The target is a helix-turn-helix transcriptional regulator from Actinomycetes: MPSQTLRTLVRDGLVERTVEPTTPPRVSYESTTLGHGLAGSLGQLLAWIRAHAVDVADAQERHDRRQG

The starting design is an 80-residue minibinder: SFFNFPITVPAENEDLALKQLLSTPEMREILGYPKESLLAFVDENFGDDDDDDDDGGFASRMKKIIRAMYDDYEALLAAS

Computed backbone of the complex, before any changes:
Amino acid sequence: MPSQTLRTLVRDGLVERTVEPTTPPRVSYESTTLGHGLAGSLGQLLAWIRAHAVDVADAQERHDRRQG
Amino acid sequence: SFFNFPITVPAENEDLALKQLLSTPEMREILGYPKESLLAFVDENFGDDDDDDDDGGFASRMKKIIRAMYDDYEALLAAS
């Protein structure tokens, strides 16, 4: 299976793929300006996950709150 | 931060870039959370209101990327 993530990022203009002419050759992926917006939004998603994950983990680990 | 771009890998083993992208602690936190909950969050916070999103909406693109990341991550786990 091809990598869906990187292909989609490049296809949608969120990441730029460049071949570097080294020996052996290397490929570089770099965020575009549009891709910075996606990264910011994923950061918001992560913050939301952390807020919810902390609540669940605290309840389970401390044994004084186990409501899901 | 979230993506560790630029990512540079040998052309003959380009799939290492995917591994670098998806193996950061932040990405593992996201990809360990239930996919449908992530997708619901995107709908609620970036966007749509019944939209007839025609391919270009930010929420639609974000969900497409999340699905691709989730699929690739599951494939990496299955291969290891």
């Amino acid at each position: 299976m091809p990598s869906q993530t990187l292909r989609t990022l490049v296809r949608d203009g969120l990441v730029e793929r460049t071949v570097e002419p080294t020996t052996p050759p290397r490929v570089s992926y770099e965020s575009t300006t549009l891709g910075h917006g996606l990264a910011g939004s994923l950061g918001q998603l992560l913050a939301w996950i952390r807020a919810h994950a902390v609540d669940v983990a605290d309840a389970q680990e401390r044994h004084d709150r186990r409501q899901g | 931060s979230f993506f560790n771009f630029p990512i540079t890998v040998p052309a003959e083993n380009e799939d290492l870039a995917l591994k670098q992208l998806l193996s950061t602690p932040e990405m593992r936190e996201i990809l360990g959370y239930p996919k449908e909950s992530l997708l619901a969050f995107v709908d609620e916070n970036f966007g749509d209101d019944d939209d007839d999103d025609d391919d270009g909406g930010f929420a639609s693109r974000m969900k497409k990327i999340i699905r691709a990341m989730y699929d690739d991550y599951e494939a990496l786990l299955a291969a290891s």

All structures and binding outcomes here are predicted by computation, and none has been measured.

The site combines a strand edge with a helical surface. Binder residues I7 to A11 pair with the backbone of target P25 to Y29, flanked by binder F5 and E14. The binder's N-terminal loop and helices 2 to 4 gather around a hydrophobic stretch formed by target L38, L42, L45, L46, W48 and I49, with R50 at its end. Binder helix 4 also lies along target Q4 to D12.

Each variant is compared with the working design, the best so far. Mutations always refer to the binder, and target residues are labeled as such.

## Variant 1

F5H+E26S+A68R is predicted to bind far more weakly than the starting design. The loop residue F5 rests against target V15, Y29, E30 and S31, whereas the more polar histidine finds no stable partner. In helix 2, serine loses E26's contact with target L46. In helix 4, the bulky R68 meets target T8, and the backbone hydrogen bonds from positions 68 and 69 to target T5 disappear. Any of these losses could matter, and the mutations are discarded.

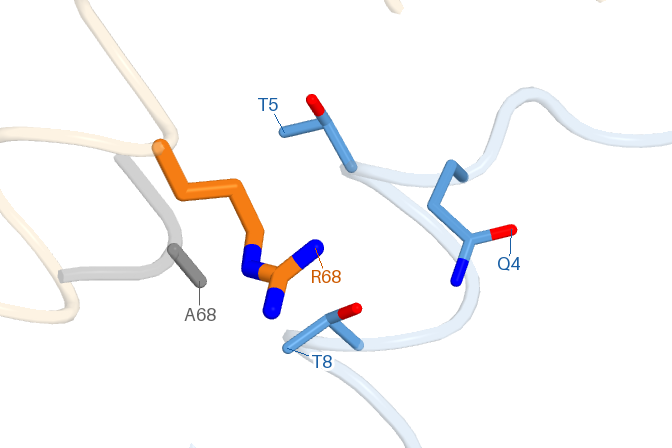
A68R beside target Q4, T5 and T8, with the old side chain in gray, the new one in orange and target residues in blue. Only one of the repeated predictions is pictured each time, with dashes for its possible hydrogen bonds; the text follows the consensus of the predictions, so the two can differ.

## Variant 2

F41Y+I65L leaves predicted binding about the same. In helix 3, tyrosine keeps an aromatic ring against target L45 and W48. In helix 4, leucine retains target T8, L9 and L38 but loses L14. Both swaps preserve most of the packing, and neither is adopted.

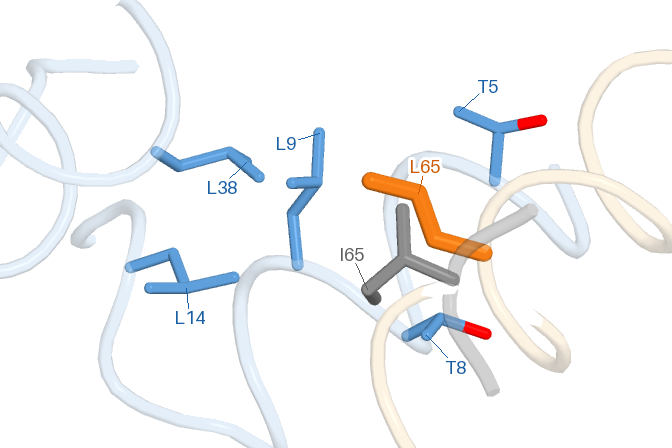
I65L with target T5, T8, L9, L14 and L38.

## Variant 3

I7T+L18F+E26R is computed to be strongly unfavorable and is dropped. In the working design, I7 pairs with the backbone of target Y29, L18 in helix 1 touches target S3, and E26 touches target L46. The variant cannot be placed reliably on the target, so there are no new contacts to explain the result.

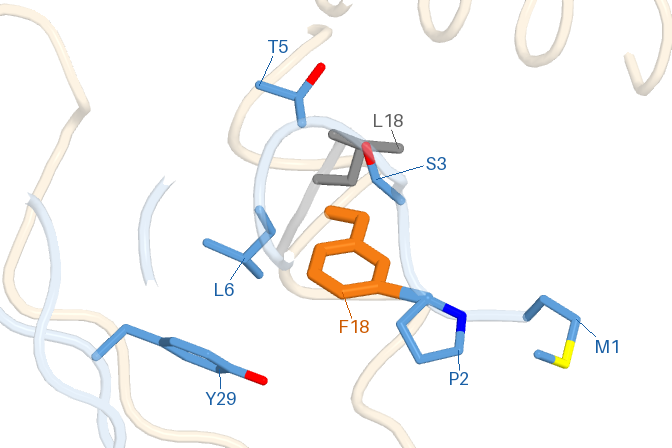
L18F among target M1, P2, S3, T5, L6 and Y29.

## Variant 4

With F41L+A68P, predicted binding is essentially unchanged. L41 stays against target W48 and exchanges target L45 for I49. P68 keeps the contact with target Q4 and the backbone hydrogen bond to target T5, suggesting that a compact side chain fits here. Small gains and losses elsewhere may cancel, and the starting design remains the working design.

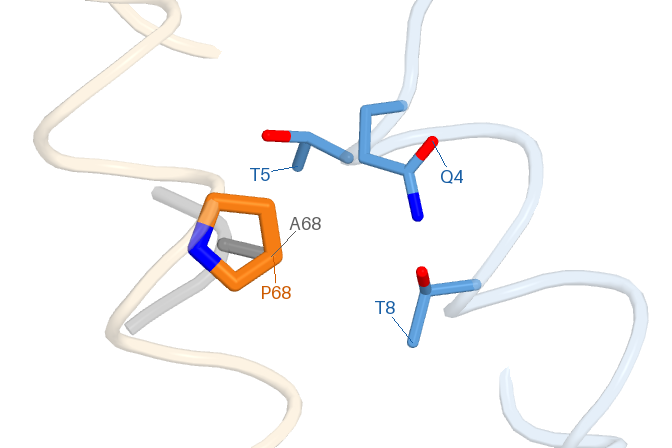
A68P next to target Q4, T5 and T8.

## Variant 5

F3M+E26R is computed to be roughly neutral and is not kept. The loop residue F3 spans target L38, A39 and L42, while methionine reaches only the last of these. R26 still lies against target L46 despite the reversed charge. Its tolerance here hints that I7T or L18F contributes to the loss in variant 3.

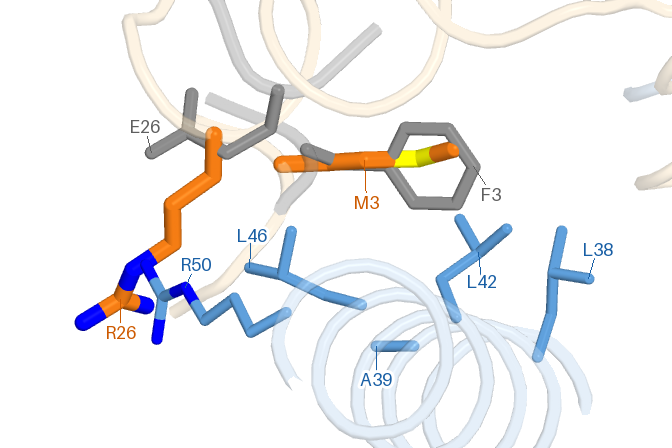
F3M and E26R with target L38, A39, L42, L46 and R50.

## Variant 6

A40R+F41Q is predicted to bind more tightly. Both positions are in helix 3, where neither alanine nor arginine at 40 has a lasting target contact. Glutamine at 41 keeps target W48 but gives up L45, and binder I66 gains a contact with target L42. These changes do not clearly explain the gain, though position 41 evidently needs no aromatic ring. Both mutations enter the working design.

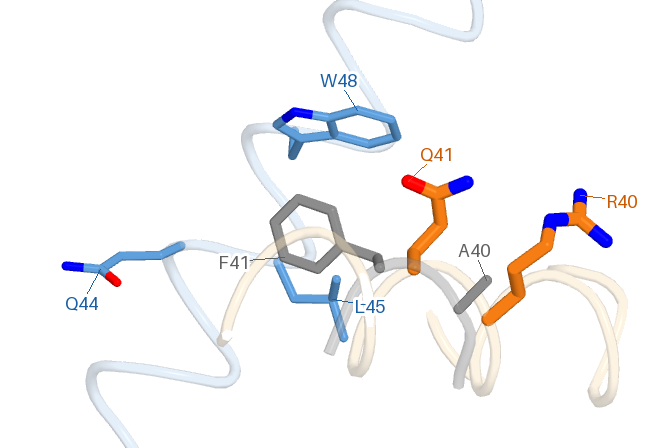
F41Q and A40R with target Q44, L45 and W48.

## Variant 7

For Q41N+N45D+F46Y, the prediction is much weaker binding. In the working design's helix 3, Q41 meets target W48, N45 grazes target L45, and F46 lies against target S41 and L45. No dependable complex emerges for the variant, which is set aside. A new charge and a hydroxyl beside that leucine could be costly, but so could shortening Q41.

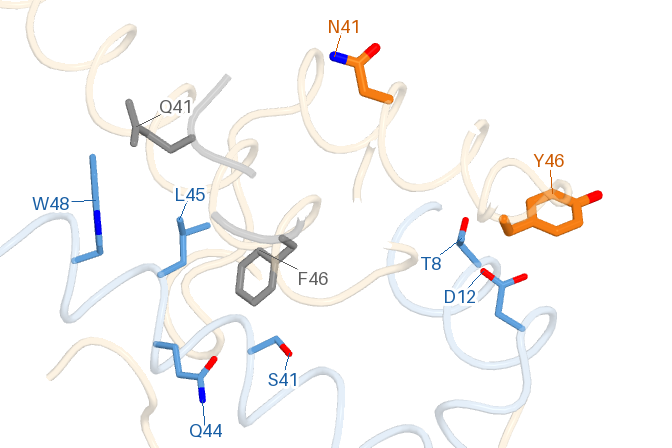
F46Y and Q41N overlaid on the earlier design's pose, with target residues including S41, Q44, L45 and W48.

## Variant 8

F2Y+F5M+I65Y is computed to be unfavorable. In the N-terminal loop, Y2 keeps target A39 but loses L42 and L46, and M5 loses target L6 and Y29. Y65 retains the isoleucine's partners and adds a hydrogen bond to target D12. The lost hydrophobic packing plausibly outweighs that bond, and the working design stands.

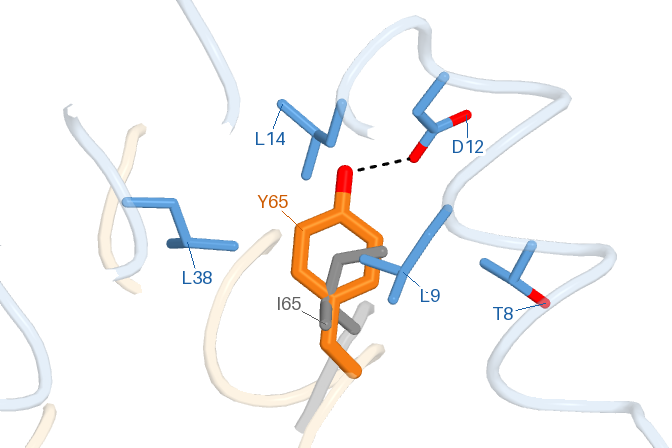
I65Y with target T8, L9, D12, L14 and L38.

## Variant 9

F3L+S80Q makes little difference to predicted binding. Like phenylalanine, leucine at 3 covers target L38, A39 and L42, so an aliphatic side chain appears sufficient. Position 80, at the C-terminus, has no stable target contact before or after. The pair is not carried forward.

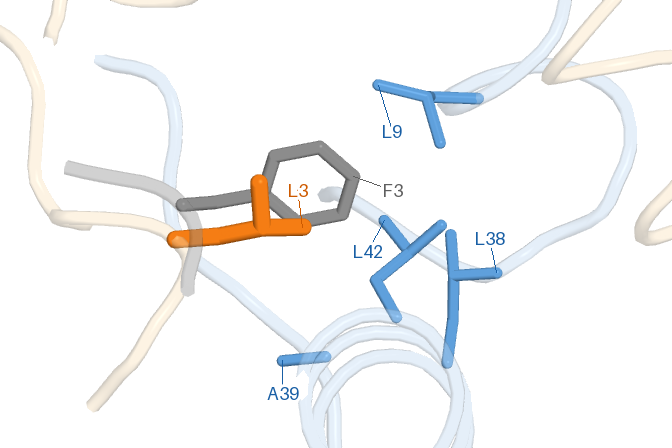
F3L with target L9, L38, A39 and L42.

## Variant 10

Y33I+K64L+D71P is predicted to bind far more weakly and is rejected. Beforehand, the loop residue Y33 contacts target I49, K64 contacts target T8, and D71 just reaches target Q4. Afterward, the binder's placement is uncertain. Proline lacks the backbone NH used in helical hydrogen bonding and may disturb helix 4, although its effect is not isolated.

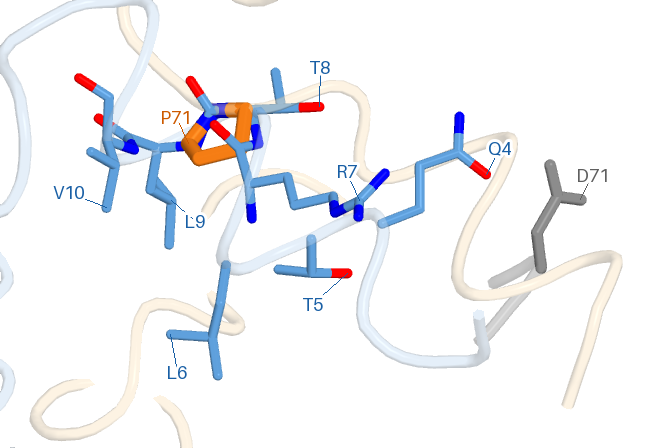
D71P superimposed on the earlier design's pose, beside target Q4 to V10.

## Variant 11

V9R+F46M is computed to be very unfavorable, leaving the working design as it is. V9 pairs with the backbone of target V27, and F46 covers target S41 and L45. Arginine gives up valine's strong preference for strands, and methionine replaces a rigid ring with a flexible chain. Either could contribute, but the modeled complex is too uncertain to tell.

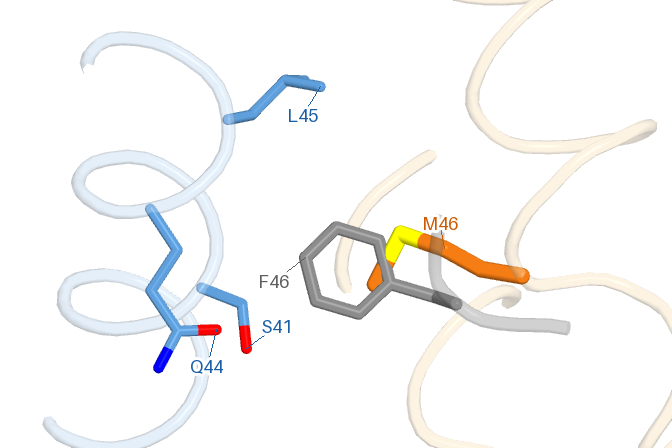
F46M placed on the earlier design's pose, with target S41, Q44 and L45.

## Variant 12

With E14F+E29D+F58L, the binder is predicted to bind more weakly. E14 in helix 1 forms a salt bridge with target R17 and a hydrogen bond with target Y29. Phenylalanine can make neither and only brushes the tyrosine. D29 in helix 2 keeps the salt bridge to target R50 but loses target L46, while L58 in helix 4 keeps target L38 but loses S41. The missing polar bonds are one likely cost, and the variant is dropped.

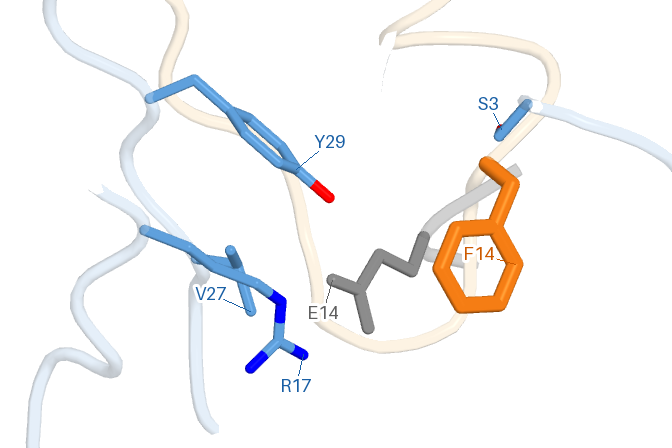
E14F with target S3, R17, V27 and Y29.

## Variant 13

A17E+F46L is predicted to bind much more weakly and is not adopted. The small A17 in helix 1 sits against target Y29, where a larger, charged residue may fit poorly. Leucine at 46 remains hydrophobic but removes the ring beside target S41 and L45. Without a trustworthy arrangement for the variant, both explanations remain tentative.

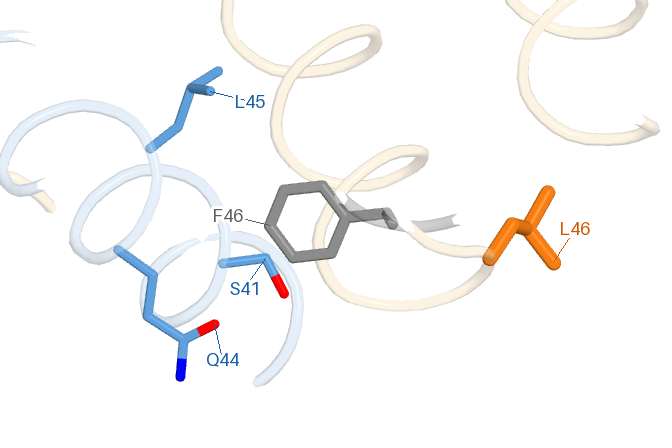
F46L overlaid on the earlier design's pose, near target S41, Q44 and L45.

## Variant 14

F2A+E29R is computed to be strongly unfavorable. F2 spreads across target A39, L42 and L46, whereas alanine scarcely reaches the first of them. E29R turns a salt bridge with target R50 into a close approach of two positive charges and loses contact with target L46. Lost packing and repulsion may both contribute, and neither mutation is kept.

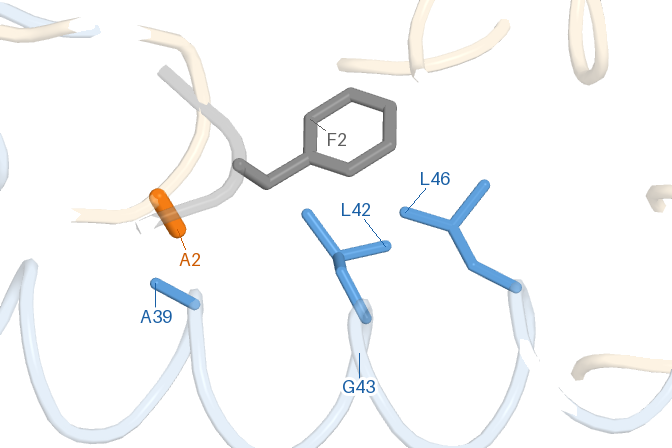
F2A with target A39, L42, G43 and L46.

## Variant 15

F5V+N45V weakens predicted binding. F5 contacts target L6, V15, Y29, E30 and S31, and the smaller valine holds none of them steadily. V45 settles against target L45 and W48, improving on asparagine's glancing contact, but binder F2, M62 and I65 each lose some packing. The local gain apparently cannot offset the losses, so the working design is retained.

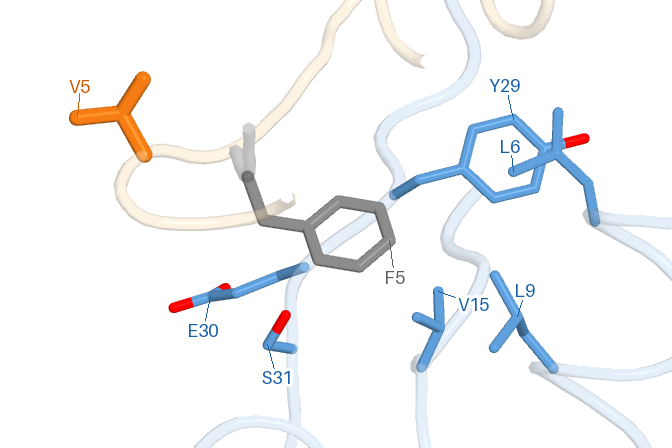
F5V with target L6, L9, V15, Y29, E30 and S31.

## Variant 16

I30L+K64R+I65V is computed to be favorable. In helix 2, I30's packing against target L46 gives way to light contacts with target L42, L46 and I49. R64 trades lysine's contact with target T8 for a salt bridge to target D12, despite the positive target R11 nearby. The smaller V65 keeps target L9 and L38 while releasing T8 and L14.

Binder F58 now reaches target L34 and G37, and binder R61 also meets target L34. Helix 4 may be seated better, though no single mutation can be credited. All three join the working design.

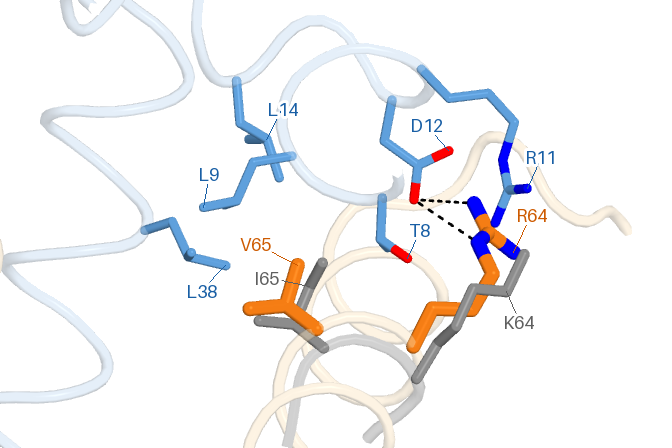
I65V and K64R with target T8, L9, R11, D12, L14 and L38.

## Variant 17

F3L+E26D is predicted to bind more tightly. L3 keeps target L38, A39 and L42 but loses L9. D26 stays against target L46 and adds a salt bridge to target R50, perhaps because the shorter side chain positions its carboxylate better. Since F3L is part of a neutral pair in variant 9, the new bridge is a plausible cause, but that comparison involves a different background. Both mutations are carried forward.

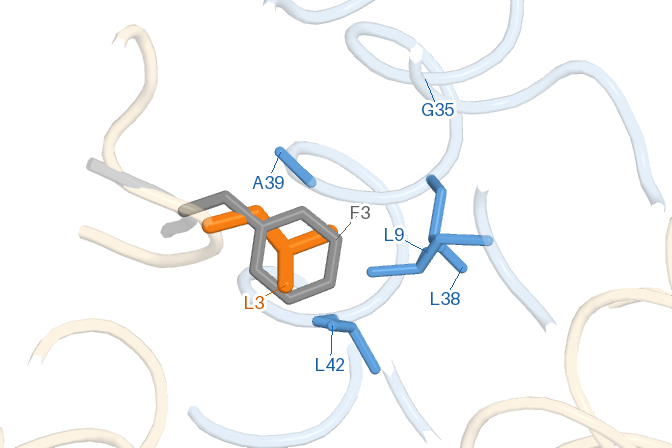
F3L with target L9, G35, L38, A39 and L42.

## The resulting design

The best design overall carries F3L+E26D+I30L+A40R+F41Q+K64R+I65V. It is predicted to bind far more tightly than the starting design, and its interface is modeled with confidence.

Its sequence is: SFLNFPITVPAENEDLALKQLLSTPDMRELLGYPKESLLRQVDENFGDDDDDDDDGGFASRMKRVIRAMYDDYEALLAAS

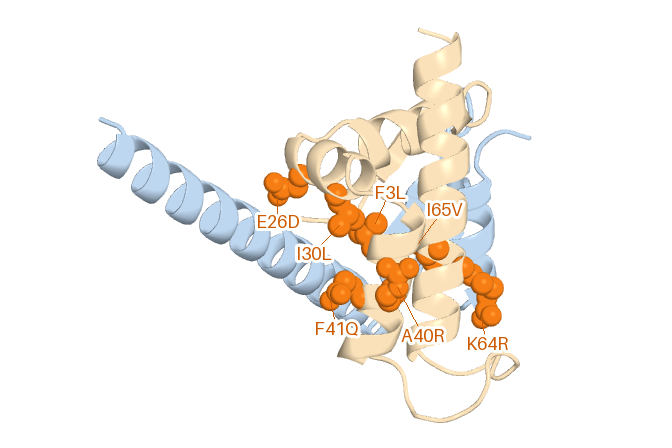
The whole final complex, with the target in pale blue, the binder in pale orange and side chains that differ from the start as orange spheres.

## What this target wants from a binder

The predictions favor broad hydrophobic coverage of the target helix running from L34 to R50, supplied chiefly by binder F2, L3, F46, F58, M62 and V65. Binder F5 covers a separate patch around target V15 and Y29. Phenylalanine is the safest choice at 2, 5 and 46, since every variant replacing one is predicted to bind more weakly, although always alongside other mutations. There is more freedom at 3, which accepts leucine or methionine, at 65, which accepts leucine or valine, and at 41, which can be polar.

The favored design also keeps binder I7 and V9 paired with the target strand, a small A17 against target Y29, and a compact residue at 68, where it joins M69 and D72 in hydrogen bonding to target T5. Its charges complement the target's: E14 faces target R17, D26 and E29 face target R50, and R64 faces target D12.

With the caution that these changes come in combinations, the predictions argue against shrinking the key phenylalanines or making them more polar, removing the acid at 14, placing a positive charge at 29, putting large charged residues at 9, 17 or 68, and introducing proline at 71.